Scientist: The target is 50S ribosomal protein L7ae from a Bacillota bacterium, and the site is a mostly helical patch of its surface. The binder is a nanobody, numbered sequentially rather than by an antibody scheme.

The target sequence is: MKALSLLGFAQASGNLISGYNSCLAALRRRRIELVVLACDASAGTKATFEKAAKGVPVIYMGTKEQLGAAIGKPARAVLCVKDAGMAQAIMKAVNTRKTEAEGNDGRVE

The starting nanobody is: QVQLQESGGGLVQAGGSLRLSCAASGSISSIKIYTWYRQAPGKQREWVATMIGDDELFYASSVEGRFTLSRDNAKNTVYLQMNSLKPEDTAVYYCNLYQDGSNYWGQGTQVTVSS

Backbone model:
């Protein structure tokens, strides 16, 4: 939920690129700080962007429909975030969500 | 149709505090995004903090724990409480409002943190 709101903000502020061809071109031509892939993206799309990212962080979250809805567009398999601060905030929100979903899996004090 | 006015900047010693205000006038939507950015001389504009709607708050990692967003909807004003200020926080701070597909910018307020 919070990570999706941040994607919407990145779009509204002009810091997000979405769609297969646009993101692939952006990774070639400009500084991209984060690649976001939908969990239900095709295996081919996942492989393409894992390779194209070349050291740019890649995360998986949501469905194509959820990513599209978060930015006010049709389904999107891939998004690119241009701003470093927003990229860090998005990655933190996803990691916090994974930690909470894994629960108290043996934390001892 | 929307105008933003930042205030509250100034000179402060490291470790000190300031509170910035962003007062909005005109037609303000209930669906809105307020954002603080800052820009130091010779550097690119940097995202600082964002309030989505009235209740989702996000901070850049460089300010999290030190800066706090708040609001007063009756005054159409958003605040940035800046604590534990560091020389690297020195910049012009800008307020942005995004609503209805449009961005509105204030003029900026200077914050200078001396070591």
């Amino acid at each position: 939920m919070k990570a999706l709101s941040l994607l919407g903000f990145a779009q509204a502020s002009g810091n997000l690129i979405s769609g297969y061809n646009s993101c692939l071109a952006a990774l070639r031509r400009r500084r991209i700080e984060l690649v976001v892939l939908a969990c239900d993206a095709s295996a081919g799309t996942k492989a393409t962007f894992e390779k194209a990212a070349k050291g740019v962080p890649v995360i998986y979250m949501g469905t194509k429909e959820q990513l599209g809805a978060a930015i006010g567009k049709p389904a999107r398999a891939v998004l690119c975030v241009k701003d470093a601060g927003m990229a860090q905030a998005i990655m933190k929100a996803v990691n916090t969500r994974k930690t909470e979903a894994e629960g108290n899996d043996g934390r001892v004090e | 149709q929307v105008q933003l006015q930042e205030s509250g900047g100034g000179l402060v010693q490291a470790g000190g505090s300031l509170r910035l205000s962003c007062a909005a006038s005109g037609s303000i939507s209930s669906i809105k995004i307020y954002t603080w950015y800052r820009q130091a001389p010779g550097k690119q504009r940097e995202w600082v903090a964002t309030m989505i709607g009235d209740d989702e708050l996000f901070y850049a990692s460089s300010v999290e724990g030190r800066f706090t967003l708040s609001r007063d909807n009756a005054k159409n004003t958003v605040y940035l409480q800046m604590n534990s200020l560091k020389p690297e926080d020195t910049a012009v701070y800008y307020c942005n409002l995004y609503q209805d597909g449009s961005n509105y910018w204030g003029q900026g307020t200077q914050v200078t943190v001396s070591s």

How do they meet?

Colleague: None of these binders has been made or tested, so the structures and binding effects are all predictions. The binder's Ile33, Thr35, Trp47 and Thr50 gather around target Phe9, with Trp47 also reaching target Gly85, Met86 and Ala89. In CDR2, Ile52 rests against target Ser5, Glu56 hydrogen-bonds to that serine, and Phe58 lies against target Lys2 and Leu6. Tyr98 in CDR3 meets target Ala12. From the framework, Ser61 hydrogen-bonds to target Gln88, and Glu64 forms a salt bridge with target Lys92.

Scientist: Is the Y59I mutant predicted to retain less affinity than the starting design?

Colleague: Yes, far less. Binder Tyr59, in CDR2, only grazes target Ala89, yet with isoleucine the nanobody has no reliable placement on the target. So faint a contact doesn't explain the loss. Tyrosine stays.

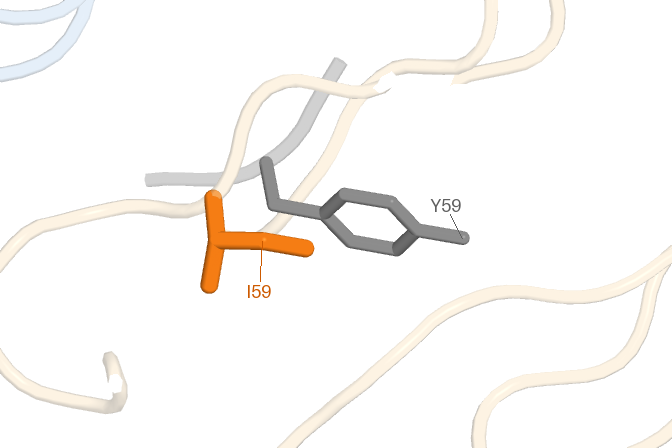
The Y59I change, with the old side chain in gray and the new in orange; target residues, otherwise blue, are too distant to be drawn. These views use one predicted model apiece and draw its polar contacts as dashes; the description keeps to bonds found in a majority of the models.

Scientist: Is the Y98N mutant expected to be worse at binding than the starting design?

Colleague: No, they're comparable. The CDR3 tyrosine rests against target Ala12, whereas the smaller asparagine only brushes it. That suggests the ring contributes little there. The change isn't kept.

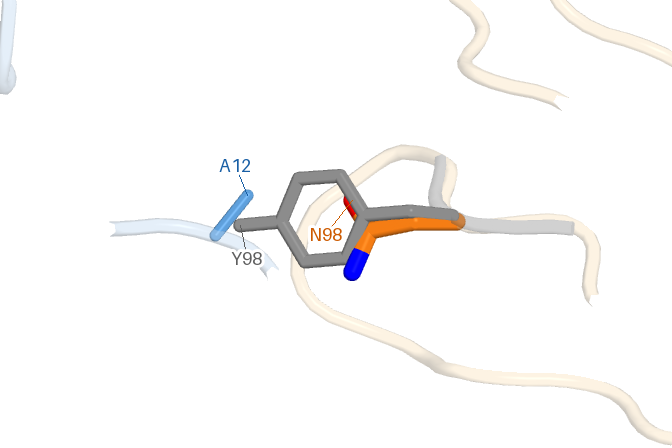
The Y98N change beside target Ala12.

Scientist: True or false: Y59L would boost the starting design's predicted affinity.

Colleague: False; it falls sharply. Tyrosine's light touch on target Ala89 gives way to an uncertain binding arrangement. Leucine branches farther from the backbone than isoleucine yet also fares badly, so the branch point is probably not the issue.

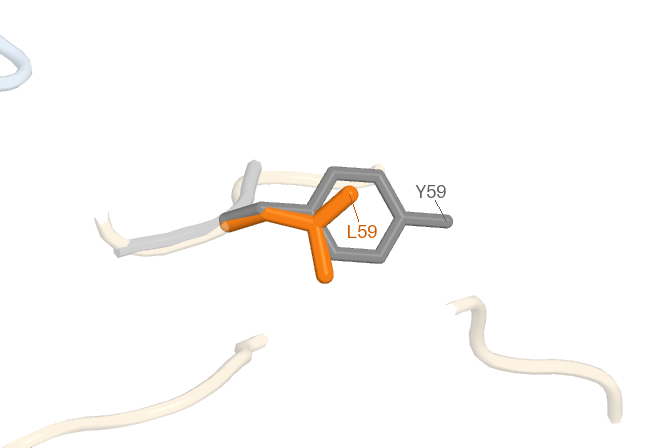
The Y59L change, with no target residue near enough to show.

Scientist: Is modelled complex formation favored or disfavored by I52N?

Colleague: Strongly disfavored, compared with the start. Ile52 in CDR2 sits against target Ser5, and with asparagine no dependable complex emerges. An amide could in principle hydrogen-bond to serine, but this spot may need isoleucine's nonpolar bulk.

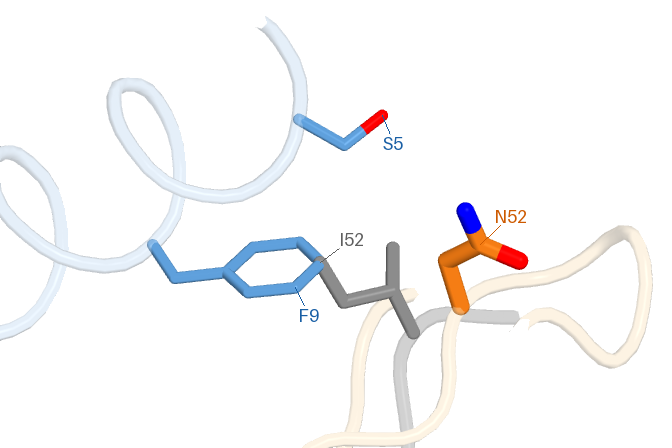
The I52N change with target Ser5 and Phe9.

Scientist: Does Y98D reduce the starting design's predicted affinity?

Colleague: Yes, it seems to decrease. Tyrosine meets target Ala12, while the aspartate mutant can't be placed with confidence. Since the similarly sized asparagine is tolerated, the likely trouble is the negative charge, which is costly to shield from water beside a methyl group.

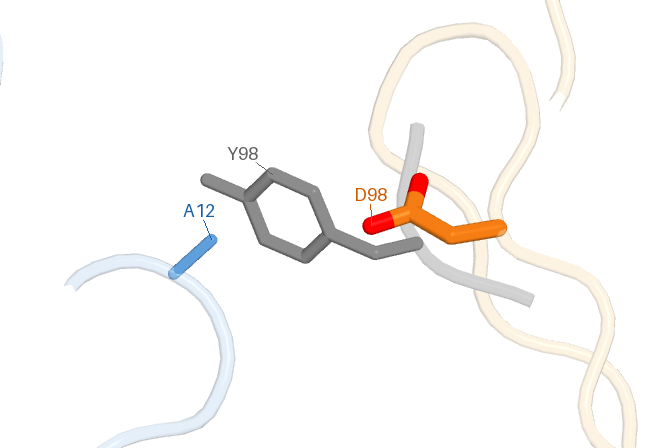
The Y98D change beside target Ala12.

Scientist: Is predicted binding gained or reduced with I33L?

Colleague: Greatly reduced from the start. Ile33 in CDR1 leans on target Phe9, and leucine leaves the binding geometry unresolved. The two are equally large and both nonpolar, which suggests that shape matters next to this ring.

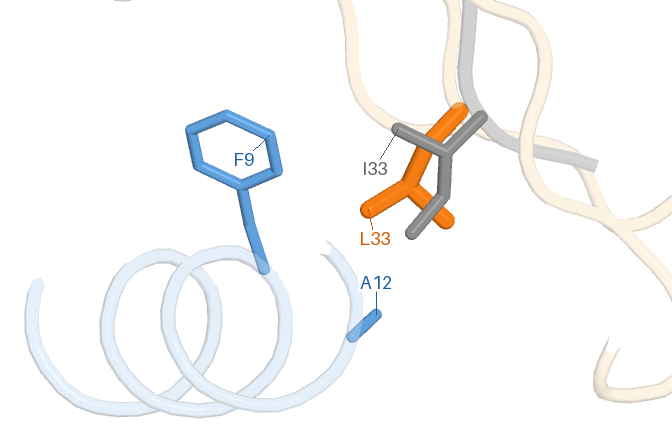
The I33L change with target Phe9 and Ala12.

Scientist: Does the Y59M mutant retain less computed affinity than the starting design?

Colleague: Yes, much less. Tyrosine skims target Ala89, but methionine yields no trustworthy placement. With a flexible chain failing like the branched ones, the tyrosine may be supporting the nanobody's own structure, though the target contacts can't establish that.

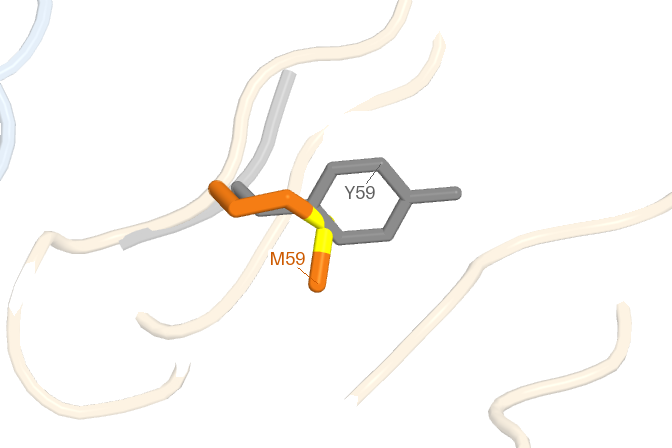
The Y59M change, with no target residue within drawing range.

Scientist: Is the I33V mutant predicted to be worse at binding than the starting design?

Colleague: Yes, far worse. Isoleucine reaches target Phe9, whereas valine, a carbon shorter, gives no convincing complex. It preserves the branching but perhaps lacks the reach. The start remains the best design so far.

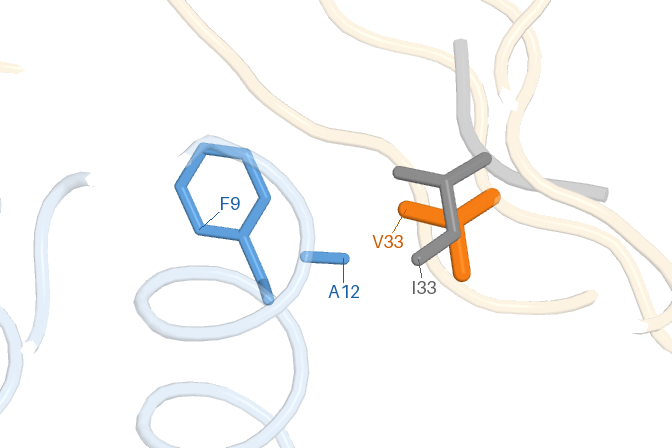
The I33V change with target Phe9 and Ala12.

Scientist: True or false: K32R would raise the binder's expected affinity.

Colleague: True, it goes up. Neither lysine nor arginine at this CDR1 position keeps a lasting contact with the target, so the contacts don't explain the gain. Both are positive, though arginine spreads its charge over a broader group. K32R is carried forward in the best design so far.

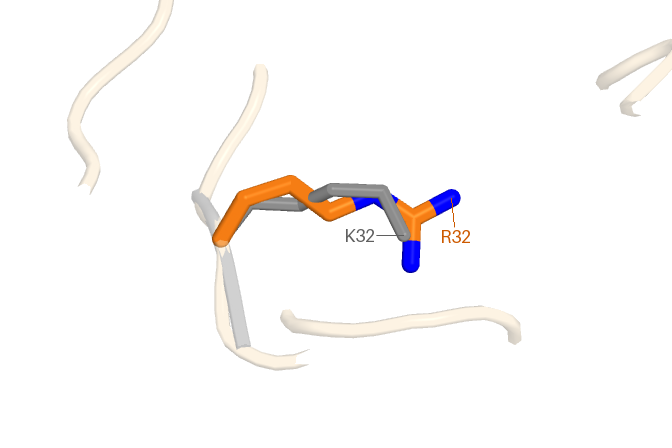
The K32R change, with no target residue close enough to appear.

Scientist: On that background, is complex formation predicted to be favored or disfavored by T35I?

Colleague: Heavily disfavored. Thr35 in CDR1 touches target Phe9, and with isoleucine the nanobody's position becomes uncertain. Replacing a hydroxyl with an ethyl group may crowd the ring or remove a useful polar interaction. Threonine stays.

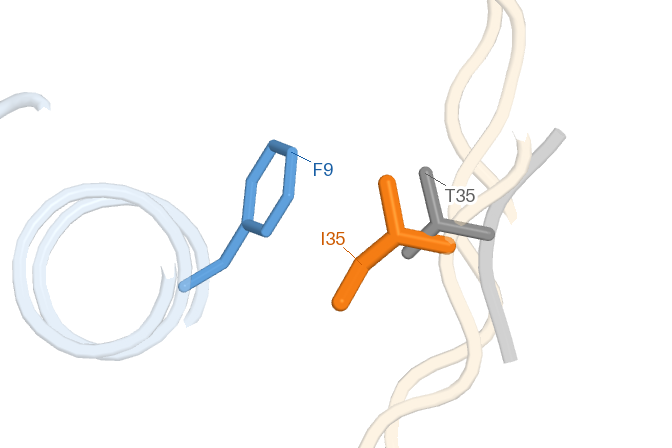
The T35I change beside target Phe9.

Scientist: Does I33Y reduce modelled affinity relative to the best design so far?

Colleague: No, it seems to increase greatly. Isoleucine contacts only target Phe9, while tyrosine keeps that contact and extends to target Ala12. A broad, flat ring plausibly covers this nonpolar patch better than isoleucine, leucine or valine can. I33Y joins K32R.

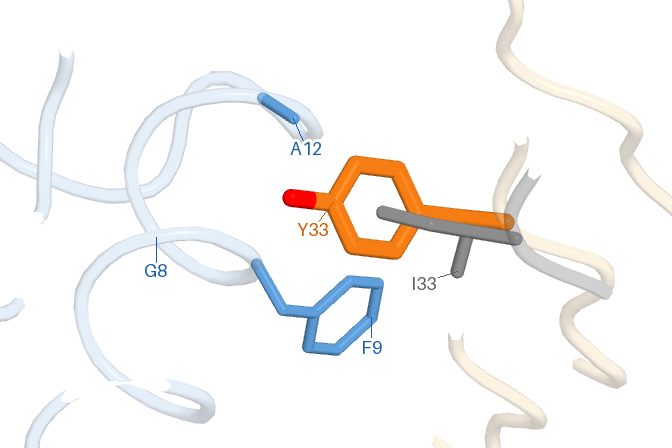
The I33Y change with target Gly8, Phe9 and Ala12.

Scientist: Is computed binding gained or reduced when Y98I is added?

Colleague: Gained. Where the CDR3 tyrosine meets target Ala12, isoleucine settles against both Ala12 and Ser13. A compact nonpolar side chain may fit these small residues better than a ring, an amide or a charged group. The best design so far now carries K32R, I33Y and Y98I.

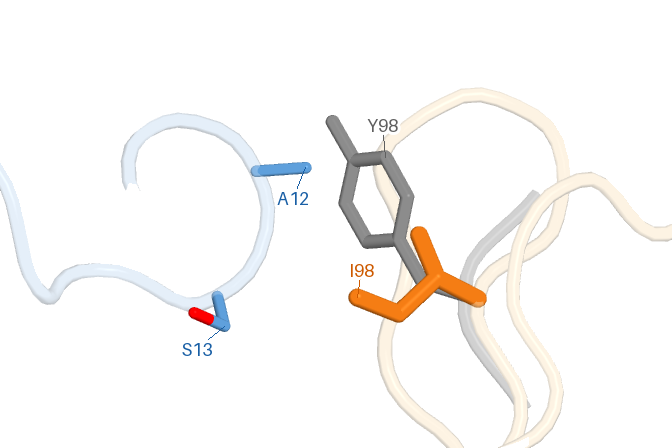
The Y98I change with target Ala12 and Ser13.

Scientist: Is the T50P mutant expected to retain less affinity than that design?

Colleague: Yes, far less. Proline at this CDR2 position touches target Phe9 as threonine does, but the nanobody shifts. Binder Leu57 now meets target Ser5 and Phe9, and binder Phe58 gains target Ala89 while losing Lys2. The hydrogen bonds from binder Glu56 to target Ser5 and binder Ser61 to target Gln88 disappear. Proline restricts the backbone and lacks an amide hydrogen, so it may distort the strand, and the new packing apparently can't compensate. Threonine stays.

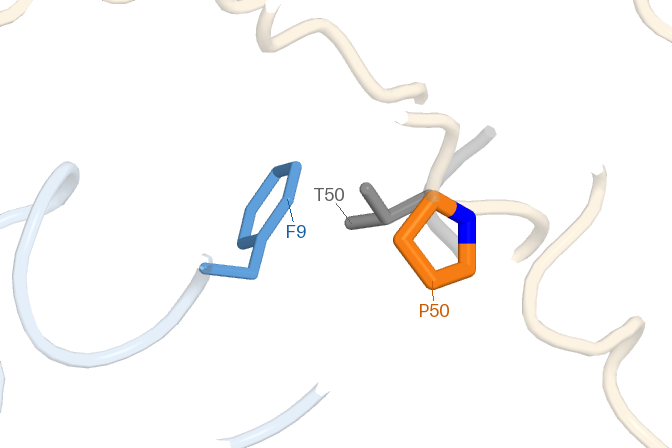
The T50P change beside target Phe9.

Scientist: Is the Y33F mutant modelled as worse at binding than the best design so far?

Colleague: No, they're about equal. Phenylalanine keeps tyrosine's contacts with target Phe9 and Ala12 and adds Gly8, without evident benefit. That points to the ring, rather than the hydroxyl, as the useful part. Tyrosine is retained.

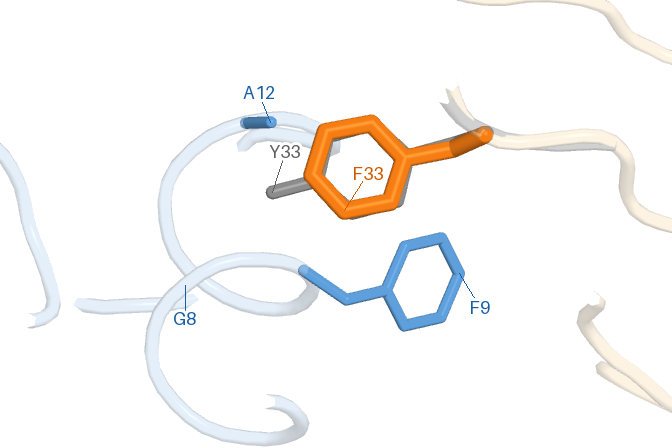
The Y33F change with target Gly8, Phe9 and Ala12.

Scientist: True or false: N103S would boost predicted affinity over the best design so far.

Colleague: False; it stays about level. Neither asparagine nor serine at this CDR3 position consistently engages the target, so exchanging these small polar residues probably leaves the interface alone. The change isn't adopted.

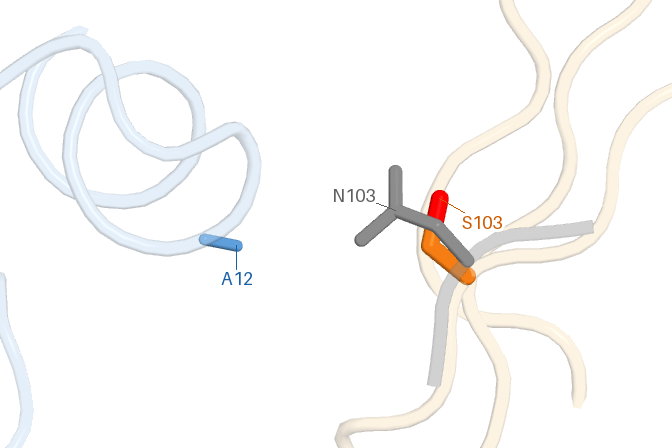
The N103S change with target Ala12.

Scientist: Is computed complex formation favored or disfavored by Y33N?

Colleague: Strongly disfavored against the best design so far. Asparagine still touches target Phe9 but loses Ala12, and a new contact between binder Ile52 and target Phe9 doesn't make up for it. A short polar amide seems a poor substitute for a ring over this nonpolar surface. Tyrosine stays.

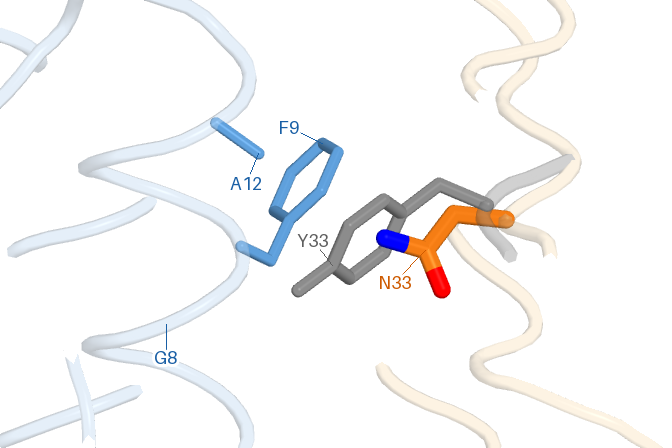
The Y33N change with target Gly8, Phe9 and Ala12.

Scientist: Which design comes out best overall?

Colleague: The one with K32R, I33Y and Y98I. It is predicted to bind far better than the start, and its interface is modelled with confidence.

Its sequence is: QVQLQESGGGLVQAGGSLRLSCAASGSISSIRYYTWYRQAPGKQREWVATMIGDDELFYASSVEGRFTLSRDNAKNTVYLQMNSLKPEDTAVYYCNLIQDGSNYWGQGTQVTVSS

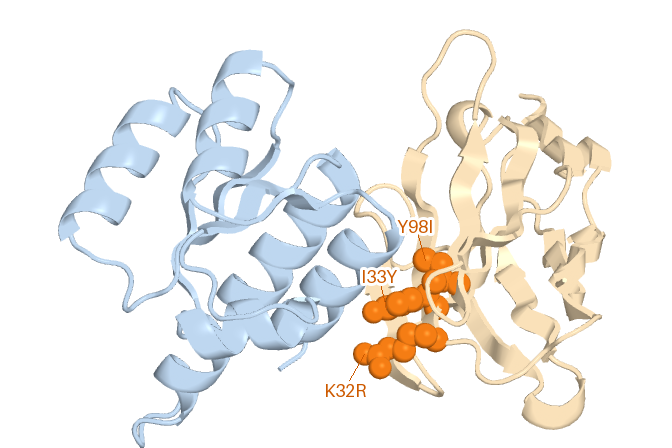
The whole final complex, with the target in pale blue, the binder in pale orange and the side chains that differ from the start as orange spheres.

Scientist: So what does this target want from a binder?

Colleague: The predictions favor a close fit around target Phe9 and Ala12. That means an aromatic ring at binder position 33, either tyrosine or phenylalanine, alongside Thr35, Trp47 and Thr50. They also favor nonpolar isoleucine at position 98, against target Ala12 and Ser13, and at position 52, against target Ser5.

The modelled interface also holds binder Phe58 against target Lys2, Ser5 and Leu6, with polar links from binder Glu56, Ser61 and Glu64 to target Ser5, Gln88 and Lys92, respectively. No mutant changes those binder residues or Trp47, so their individual worth is unknown. Binder Arg32 and Tyr59 are preferred despite little or no target contact.

In the binder, the predictions argue against leucine, valine or asparagine at 33, isoleucine at 35, proline at 50, asparagine at 52, aliphatic replacements at 59 and negatively charged aspartate at 98. Nonpolar character alone doesn't appear to be enough: the favored side chains also have the shape and reach to fit the helical surface.